# Varying a nanobody against a YdhG-like protein

The surface this nanobody covered on its target, a YdhG-like domain-containing protein from Oceanobacillus, was a patch of strands and loops edged by helices. It offered exposed tyrosines, a methionine and histidines, with several lysines around the rim. Every structure and outcome here came from computation, and none was checked by experiment.

Target sequence: MASKLTFETIDEYISQFPNDIQEKLNTLRAIIKDAAPAAQEKISYQMPTFALKGNLIHFAAYKHHIGLYPGASGVAAFEKELAGYKTSKGTVQIPIEEQLPSELIGKIVKFKVDENMNKAEARRKR

Starting nanobody: QVQLQESGGGLVQAGSSLRLACAATGSSIEDYFMGWYRQAPGKQRGMVAIIYDYEGTSYADSVKGRFTISRDNAKNTVYLQMNSLKPEDTATYYCHAVDFEYDEGDGAQYSYWGQGTQVTVSS

Co-folded model of the target and the binder:
């Protein structure tokens, strides 16, 4: 039930859900923060977002799944590990009743951190 | 860069249905979060519906149960099915695309709007 259209913080976004979904979202948030401790939290396009020298990953909760949005590079880099999930070019759907794949999510986030750091370094040396 | 062209607007009676289409060119809609926004005269542009993945959608409270956002990747097109239309739905409807990997630091454009299509619902 993600009916509120404007959120300023991830806390505000999460607060709209039932307790069990709040716990799952806070677990996801903690996994991402652990993998990217220097990242900043924000809301982009009405979704929780983590950024470090650019956006790393977005996430959201829906009636039947958690959406995880690492973008095209993140999905492509982990195609084999993501084979059990419904995916598109930049999106991953994790069924709401399943345990979050914590190790895999952490790896995806670390990959995105490395990607962003390399892009930032390339821009700096120019 | 994606270009967005809305169509399907018009003048209809209250209670009618209408289907808007947003045809995209220049890029695949699979690269974007796609949405519909609307703006009535004297009002701010407001979100109507967003489609994030295959089933993940968000709707404004005022349209829940009446409107459905969907997409057809083969036609590179996003739709808004609008049922049980009310005079309050009268607005210009805009298609919107947001890049998954939006990065403001490059100065590149990551958010794109169509020109809009008018929907007028008469009582």
């Amino acid at each position: 039930m993600a009916s509120k259209l404007t959120f300023e913080t991830i806390d505000e976004y999460i607060s709209q859900f039932p307790n069990d979904i709040q716990e799952k979202l806070n677990t996801l948030r903690a996994i991402i923060k652990d993998a990217a401790p220097a990242a900043q939290e924000k809301i982009s396009y009405q979704m929780p977002t983590f950024a470090l020298k650019g956006n790393l990953i977005h996430f959201a909760a829906y009636k039947h799944h958690i959406g995880l949005y690492p973008g095209a590079s993140g999905v492509a880099a982990f195609e084999k590990e993501l084979a059990g999930y419904k995916t598109s070019k930049g999106t991953v759907q994790i069924p709401i009743e399943e345990q979050l794949p914590s190790e895999l999510i952490g790896k995806i986030v670390k990959f995105k951190v490395d990607e962003n750091m390399n892009k930032a370094e390339a821009r700096r040396k120019r | 860069q994606v270009q967005l062209q809305e169509s399907g607007g018009g003048l209809v009676q209250a209670g009618s249905s209408l289907r808007l289409a947003c045809a995209a060119t220049g890029s695949s809609i699979e690269d974007y979060f796609m949405g519909w926004y609307r703006q009535a005269p004297g009002k701010q542009r407001g979100m109507v519906a967003i489609i994030y993945d295959y089933e993940g959608t968000s709707y404004a409270d005022s349209v829940k149960g009446r409107f459905t956002i969907s997409r057809d990747n083969a036609k590179n097109t996003v739709y808004l099915q609008m049922n049980s239309l009310k005079p309050e739905d009268t607005a210009t409807y805009y298609c919107h695309a947001v890049d998954f990997e939006y990065d403001e630091g490059d100065g590149a454009q990551y958010s794109y709007w169509g020109q809009g299509t008018q929907v007028t619902v008469s009582s």

Residues are numbered sequentially along each chain, not by an antibody scheme. In the starting model, the nanobody's Phe33 and Tyr52 lay against the target's Tyr45, Met47 and Tyr69, while its Asp31, Glu55 and Glu101 paired with the target's Lys89, Lys86 and Lys112, respectively. A script chose the substitutions, all in the nanobody, and applied each set to the running best.

1. Y52F and G56F, both in CDR2, underperformed the starting design in silico by a wide margin. Tyr52 had hydrogen-bonded to the backbone of the target's Tyr45, and Gly56 had sat just within reach of the target's Tyr62 and His65. The variant could not be placed reliably, so its new contacts were unknown. The missing hydroxyl or the added bulk at position 56 may have been responsible.

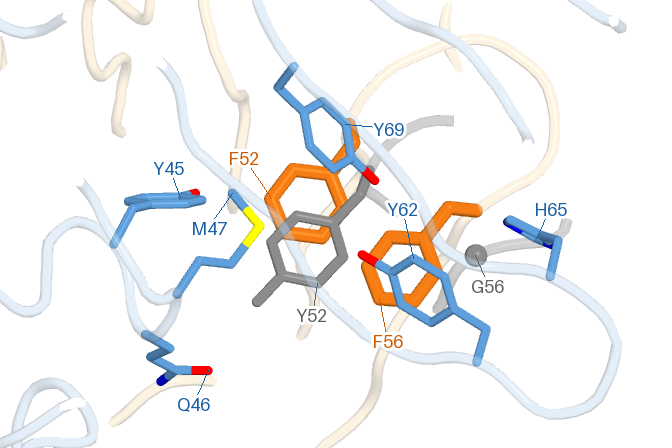
Y52F and G56F near the target's Tyr45, Tyr62 and His65, with old side chains in gray, new ones in orange and target residues in blue. Throughout, dashed lines are the polar contacts of just the one model drawn; the discussion ignores those that don't recur across predictions.

2. With S58I in CDR2 and F100I in CDR3, the variant outperformed the start in silico. Ser58 had made no lasting contact, whereas Ile58 rested against the target's Gln46, plausibly adding buried surface. Ile100 only grazed the target's Gly90 and Thr91, where Phe100 had sat snugly, and the nanobody's Glu104 gained a salt bridge to the target's Lys42. The credit could not be divided, and both substitutions entered the running best.

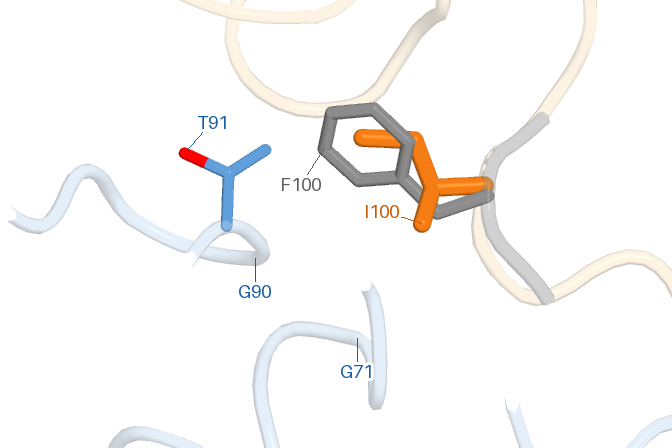
F100I beside the target's Gly71, Gly90 and Thr91.

3. D53W, Y54F and G56D in CDR2, with D103S in CDR3, badly underperformed the running best in silico. Asp53 had hydrogen-bonded to the target's His65 and Tyr69; Trp53 lay against Ser88, Gly90 and Thr91 instead, and Asp56 took over those bonds. Phe54 lacked the old hydrogen bonds to the target's Thr87 and Gln93. Salt bridges also vanished, from position 103 to the target's Arg123 and from Glu55 to the target's Lys86. The new bonds apparently could not offset so many polar losses.

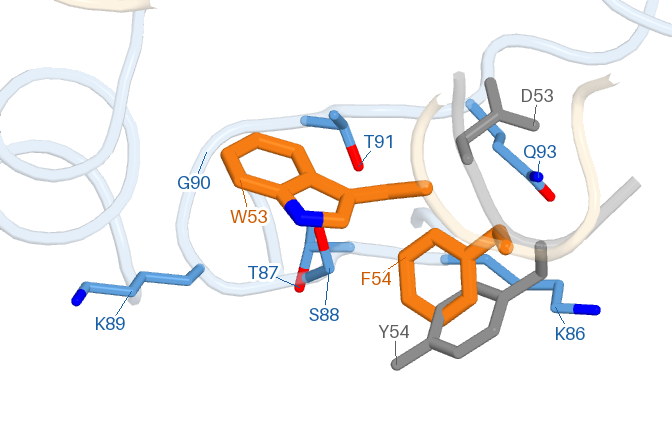
D53W and Y54F against the target's stretch from Lys86 to Thr91, and Gln93.

4. S28D in CDR1 came with V98K, D99G and Y110E in CDR3, and the set outperformed the running best in silico. Asp28 formed a salt bridge to the target's Lys89, where serine had offered nothing steady. Lys98 kept valine's contact with the target's Tyr45 and was long enough to hydrogen-bond to Ser44. Gly99 and Glu110 hardly met the target, the latter giving up Tyr110's contact with Tyr45.

Elsewhere, framework Tyr37 reached the target's Tyr45, Asp53 bonded to its Gln93, and the Ile100 backbone bonded to its His58. These gains seemed to outweigh a loosened Tyr54 and the loss of the Glu104 salt bridge. All four substitutions were carried forward.

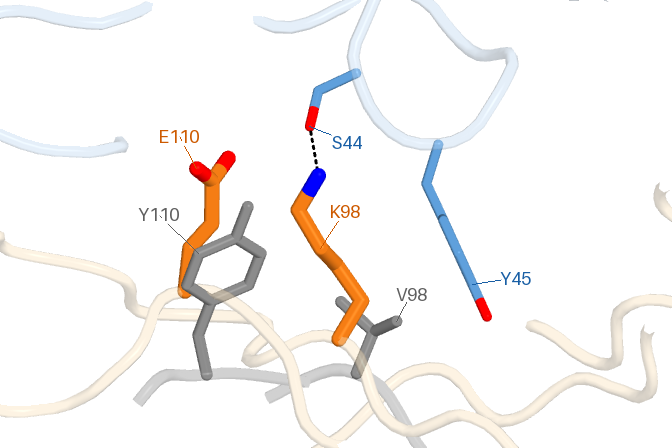
V98K and Y110E next to the target's Ser44 and Tyr45.

5. A large drop in silico followed E30Q, D31N and F33V in CDR1 plus Y102I in CDR3, and no dependable complex emerged. Glu30 and Asp31 had both engaged the target's Lys89, and neutral amides would remove that charge attraction. Valine was probably too small to span the target's Tyr45, Met47, His58 and Tyr69 as Phe33 had. Tyr102 had bonded to the target's Asn55 through its backbone, which isoleucine could in principle also do.

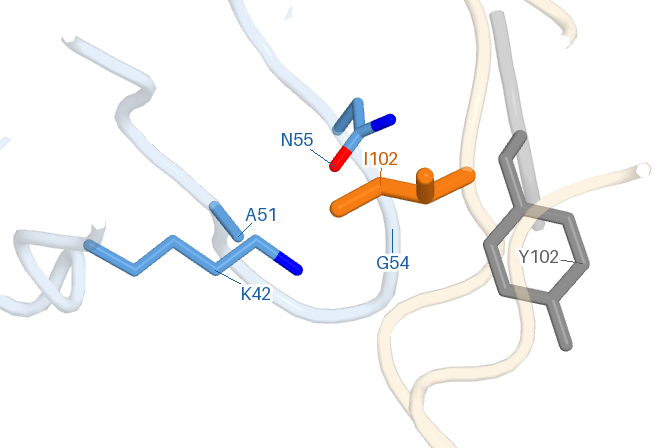
Y102I, overlaid on the earlier design's pose, near the target's Gly54 and Asn55.

6. The variant carrying D28Y, F33I, D53Q and K98W underperformed heavily in silico. Its position on the target was uncertain, leaving only the old contacts as clues. Tyr28 could not form a salt bridge with the target's Lys89, Ile33 lacked the broad aromatic face, and Trp98 replaced the amine bonded to the target's Ser44. Gln53, longer and neutral, may have fitted poorly among the target's His65, Tyr69 and Gln93.

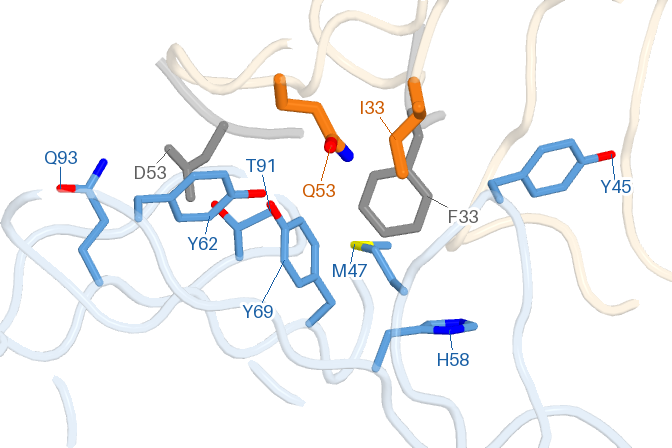
D53Q and F33I with the target's Tyr45, Met47, His58, Tyr69 and Gln93.

7. Y52F paired with G105E in CDR3 underperformed in silico, plainly though not drastically. Phe52 stayed against the target's Met47, Tyr62 and Tyr69 but lost the hydrogen bond to the Tyr45 backbone. Glu105 made a salt bridge to the target's Arg123, which glycine had only brushed. Meanwhile Tyr37, Asp53 and Ile100 lost contacts with the target's Tyr45, Gln93 and Tyr69, respectively. An extra charge pair at the edge apparently did not make up for a looser centre.

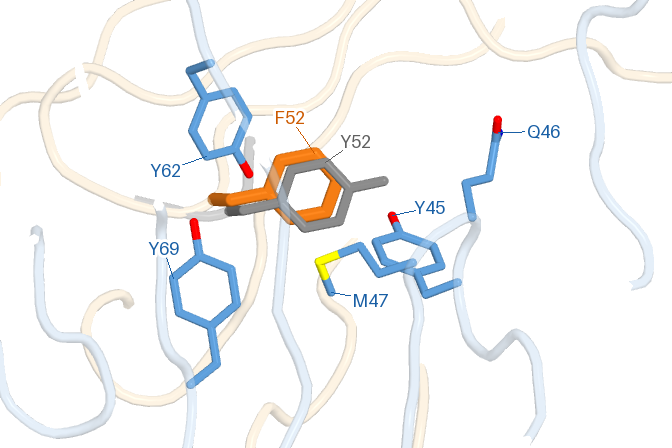
Y52F among the target's Tyr45, Met47, Tyr62 and Tyr69.

8. Y54E, K98R, G99P and D106E together performed about level with the running best in silico. Positions 54 and 99 were marginal both before and after, which may explain their tolerance. Arg98 still leaned on the target's Tyr45 without bonding to Ser44, and Glu106 dropped Asp106's salt bridge to the target's Arg123. Neither bond appeared essential, and the running best stayed unchanged.

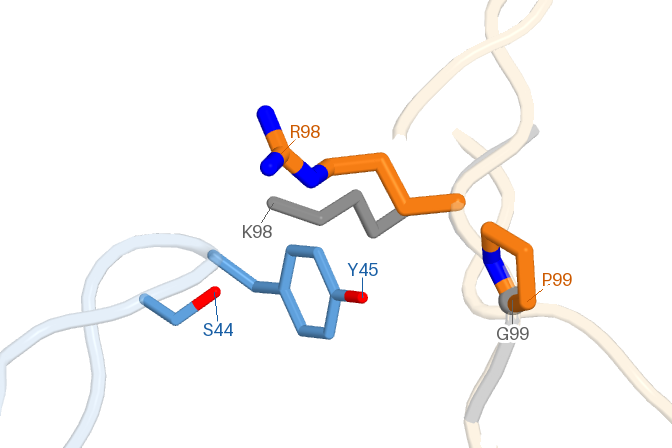
K98R and G99P by the target's Ser44 and Tyr45.

9. Combining D28E, F33G, Y52R and Y54W left the variant far behind in silico, with no trustworthy binding geometry. Glu28 preserved the charge that had faced the target's Lys89, and Tyr54 had been peripheral. The likelier trouble was removing both central rings: glycine left nothing to cover the target's Met47 and Tyr69, and arginine brought a charge to that largely nonpolar patch.

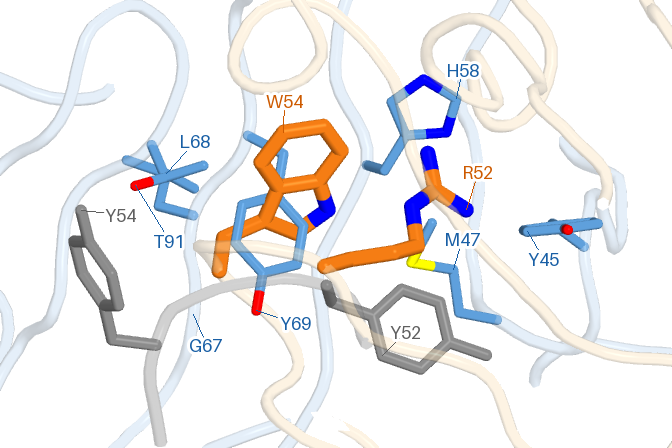
Y52R and Y54W, superposed on the earlier design's pose, with the target's Tyr45, Met47, Tyr69 and Thr91.

10. G35A in CDR1 and Y52V roughly matched the running best in silico and were not kept. Val52 lost the hydrogen bond to the target's Tyr45 backbone yet still contacted Met47, Tyr62 and Tyr69. Ala35 pressed its methyl group against Tyr45, which glycine had scarcely reached, while Tyr37 lost that contact and Ile50 replaced Ile58 against the target's Gln46. The Tyr52 hydroxyl was therefore dispensable here, although Ala35 may have compensated.

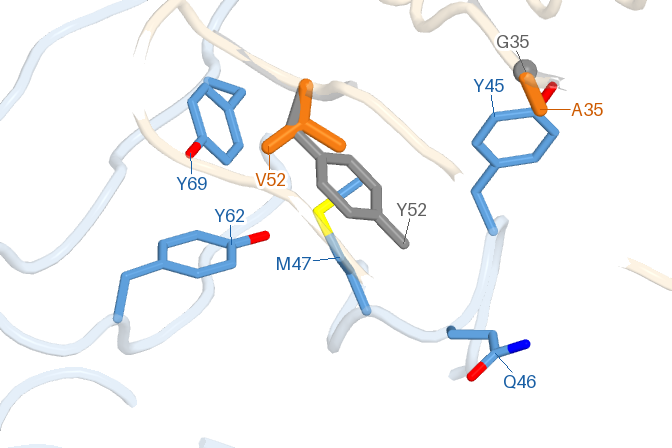
Y52V and G35A around the target's Tyr45, Met47, Tyr62 and Tyr69.

11. D53S and D106W underperformed severely in silico, and the model could not settle on a complex. Serine was probably too short to reproduce Asp53's hydrogen bonds to the target's His65, Tyr69 and Gln93. Tryptophan removed the salt bridge to the target's Arg123, but variant 8 had lost that without evident cost. This pointed toward position 53, though the bulk of Trp106 could also have mattered.

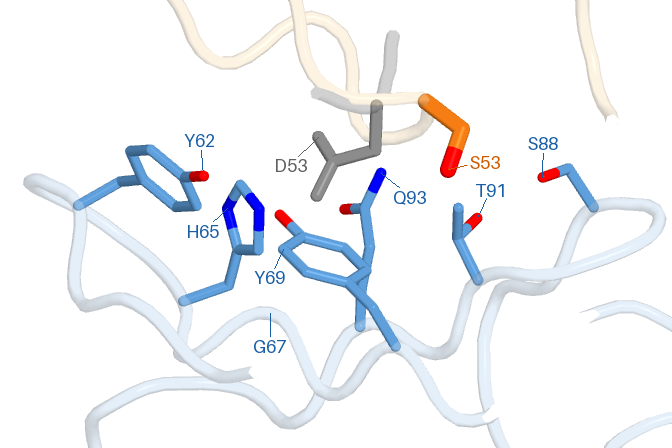
D53S, placed on the earlier design's pose, facing the target's His65, Tyr69 and Gln93.

12. F33L, Y52A, E101M and D106K fell far short in silico and gave no credible placement. Both central rings were replaced by smaller side chains. Glu101 had hydrogen-bonded to the target's Ala72 and Ser73 and paired with Lys112, roles that methionine could not fill, even if it removed a like charge near the target's Glu115. Lys106 would have put a positive charge where aspartate had met the target's Arg123.

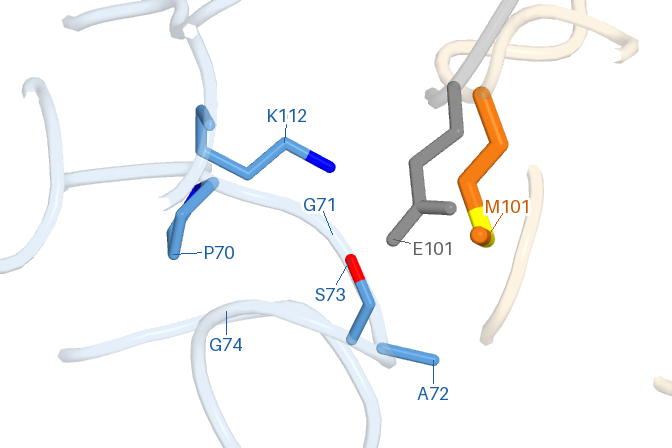
E101M, mapped onto the earlier design's pose, near the target's Ala72, Ser73 and Lys112.

13. I50K, Y52F, D53E and D106A also underperformed greatly in silico, with the complex left unresolved. Lysine put a charge where Ile50 had lain against the target's Tyr45, while Phe52 and Ala106 gave up polar groups. Glu53 kept the charge of aspartate, but its extra length may have misaligned the bonds to the target's His65, Tyr69 and Gln93.

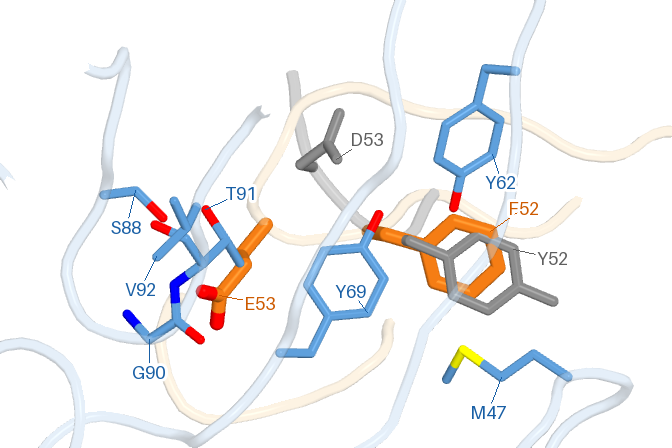
D53E and Y52F, set on the earlier design's pose, with the target's Met47, Tyr62, Tyr69 and Thr91.

14. For F33Y with D103A, the in silico result was far below the running best. Tyr33 kept contact with the target's Tyr45 and Met47 but no longer met His58 or Tyr69, suggesting that the site accommodated a hydroxyl poorly. The Ile100 backbone lost its bond to the target's His58, and Ala103 abandoned the salt bridge to its Arg123. Either substitution could have driven the decline.

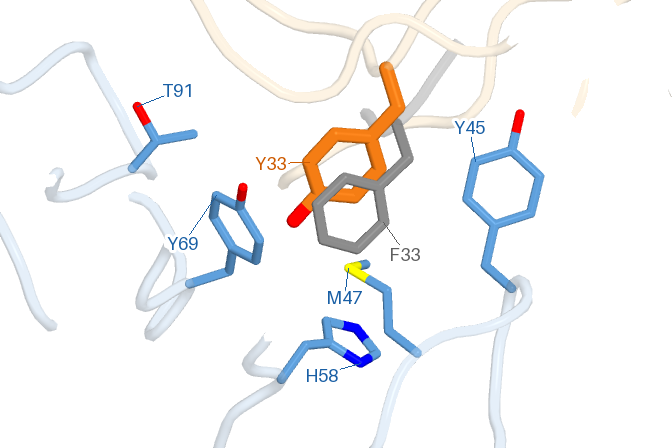
F33Y amid the target's Tyr45, Met47, His58 and Tyr69.

15. D28S, G56F, K98V and I100F underperformed by a long way in silico. Three of these restored starting residues. Ser28 lost the salt bridge to the target's Lys89, Val98 lost the bond to Ser44, and Phe100 traded contact with Tyr69 for Gly90. Phe56 gained contact with the target's Tyr62, but Asp53 drew away from its His65, perhaps because the new ring crowded CDR2.

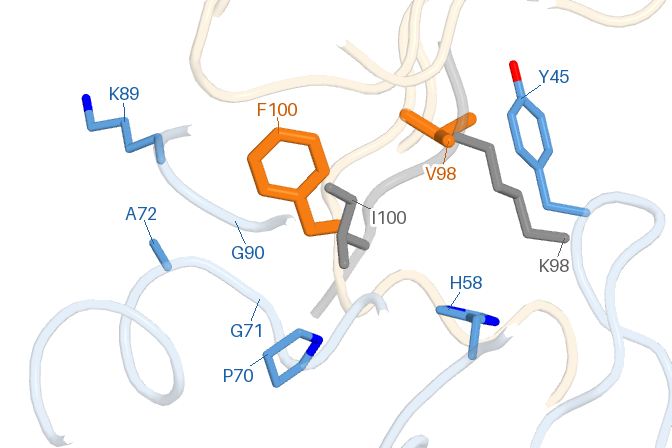
I100F and K98V with the target's Tyr45, His58, Gly71 and Gly90.

The best design overall was variant 4, which carried S28D, S58I, V98K, D99G, F100I and Y110E. It far outperformed the start in silico, and its interface was predicted with confidence.

Final nanobody: QVQLQESGGGLVQAGSSLRLACAATGSDIEDYFMGWYRQAPGKQRGMVAIIYDYEGTIYADSVKGRFTISRDNAKNTVYLQMNSLKPEDTATYYCHAKGIEYDEGDGAQESYWGQGTQVTVSS

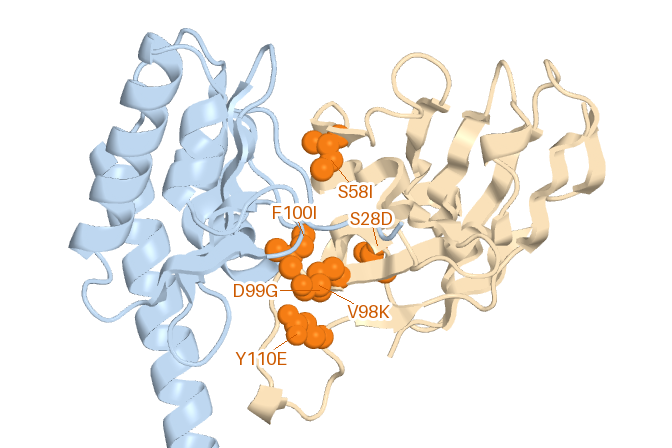
The final complex, with the target in pale blue, the nanobody in pale orange and side chains that differ from the start as orange spheres.

For this target, the predictions favored a nonpolar centre over its Tyr45, Met47 and Tyr69, built from the binder's Phe33, Ile50, Ile100 and a tyrosine at 52, where valine also served alongside Ala35. Next to that they favored a short carboxylate, Asp53, bonded to the target's His65, Tyr69 and Gln93. Around the rim they favored acidic side chains: binder positions 28, 30 and 31 for the target's Lys89, 55 for Lys86, 101 for Lys112 and 103 for Arg123. The best design also had isoleucine at 58 against the target's Gln46 and a long basic side chain at 98 over its Tyr45, while positions 54 and 99 looked more forgiving.

The predictions argued against replacing the binder's Phe33, Asp53, Gly56 or Asp103, since every variant that did so fell far behind. Those substitutions always came with others, so the warnings are patterns across variants rather than isolated effects.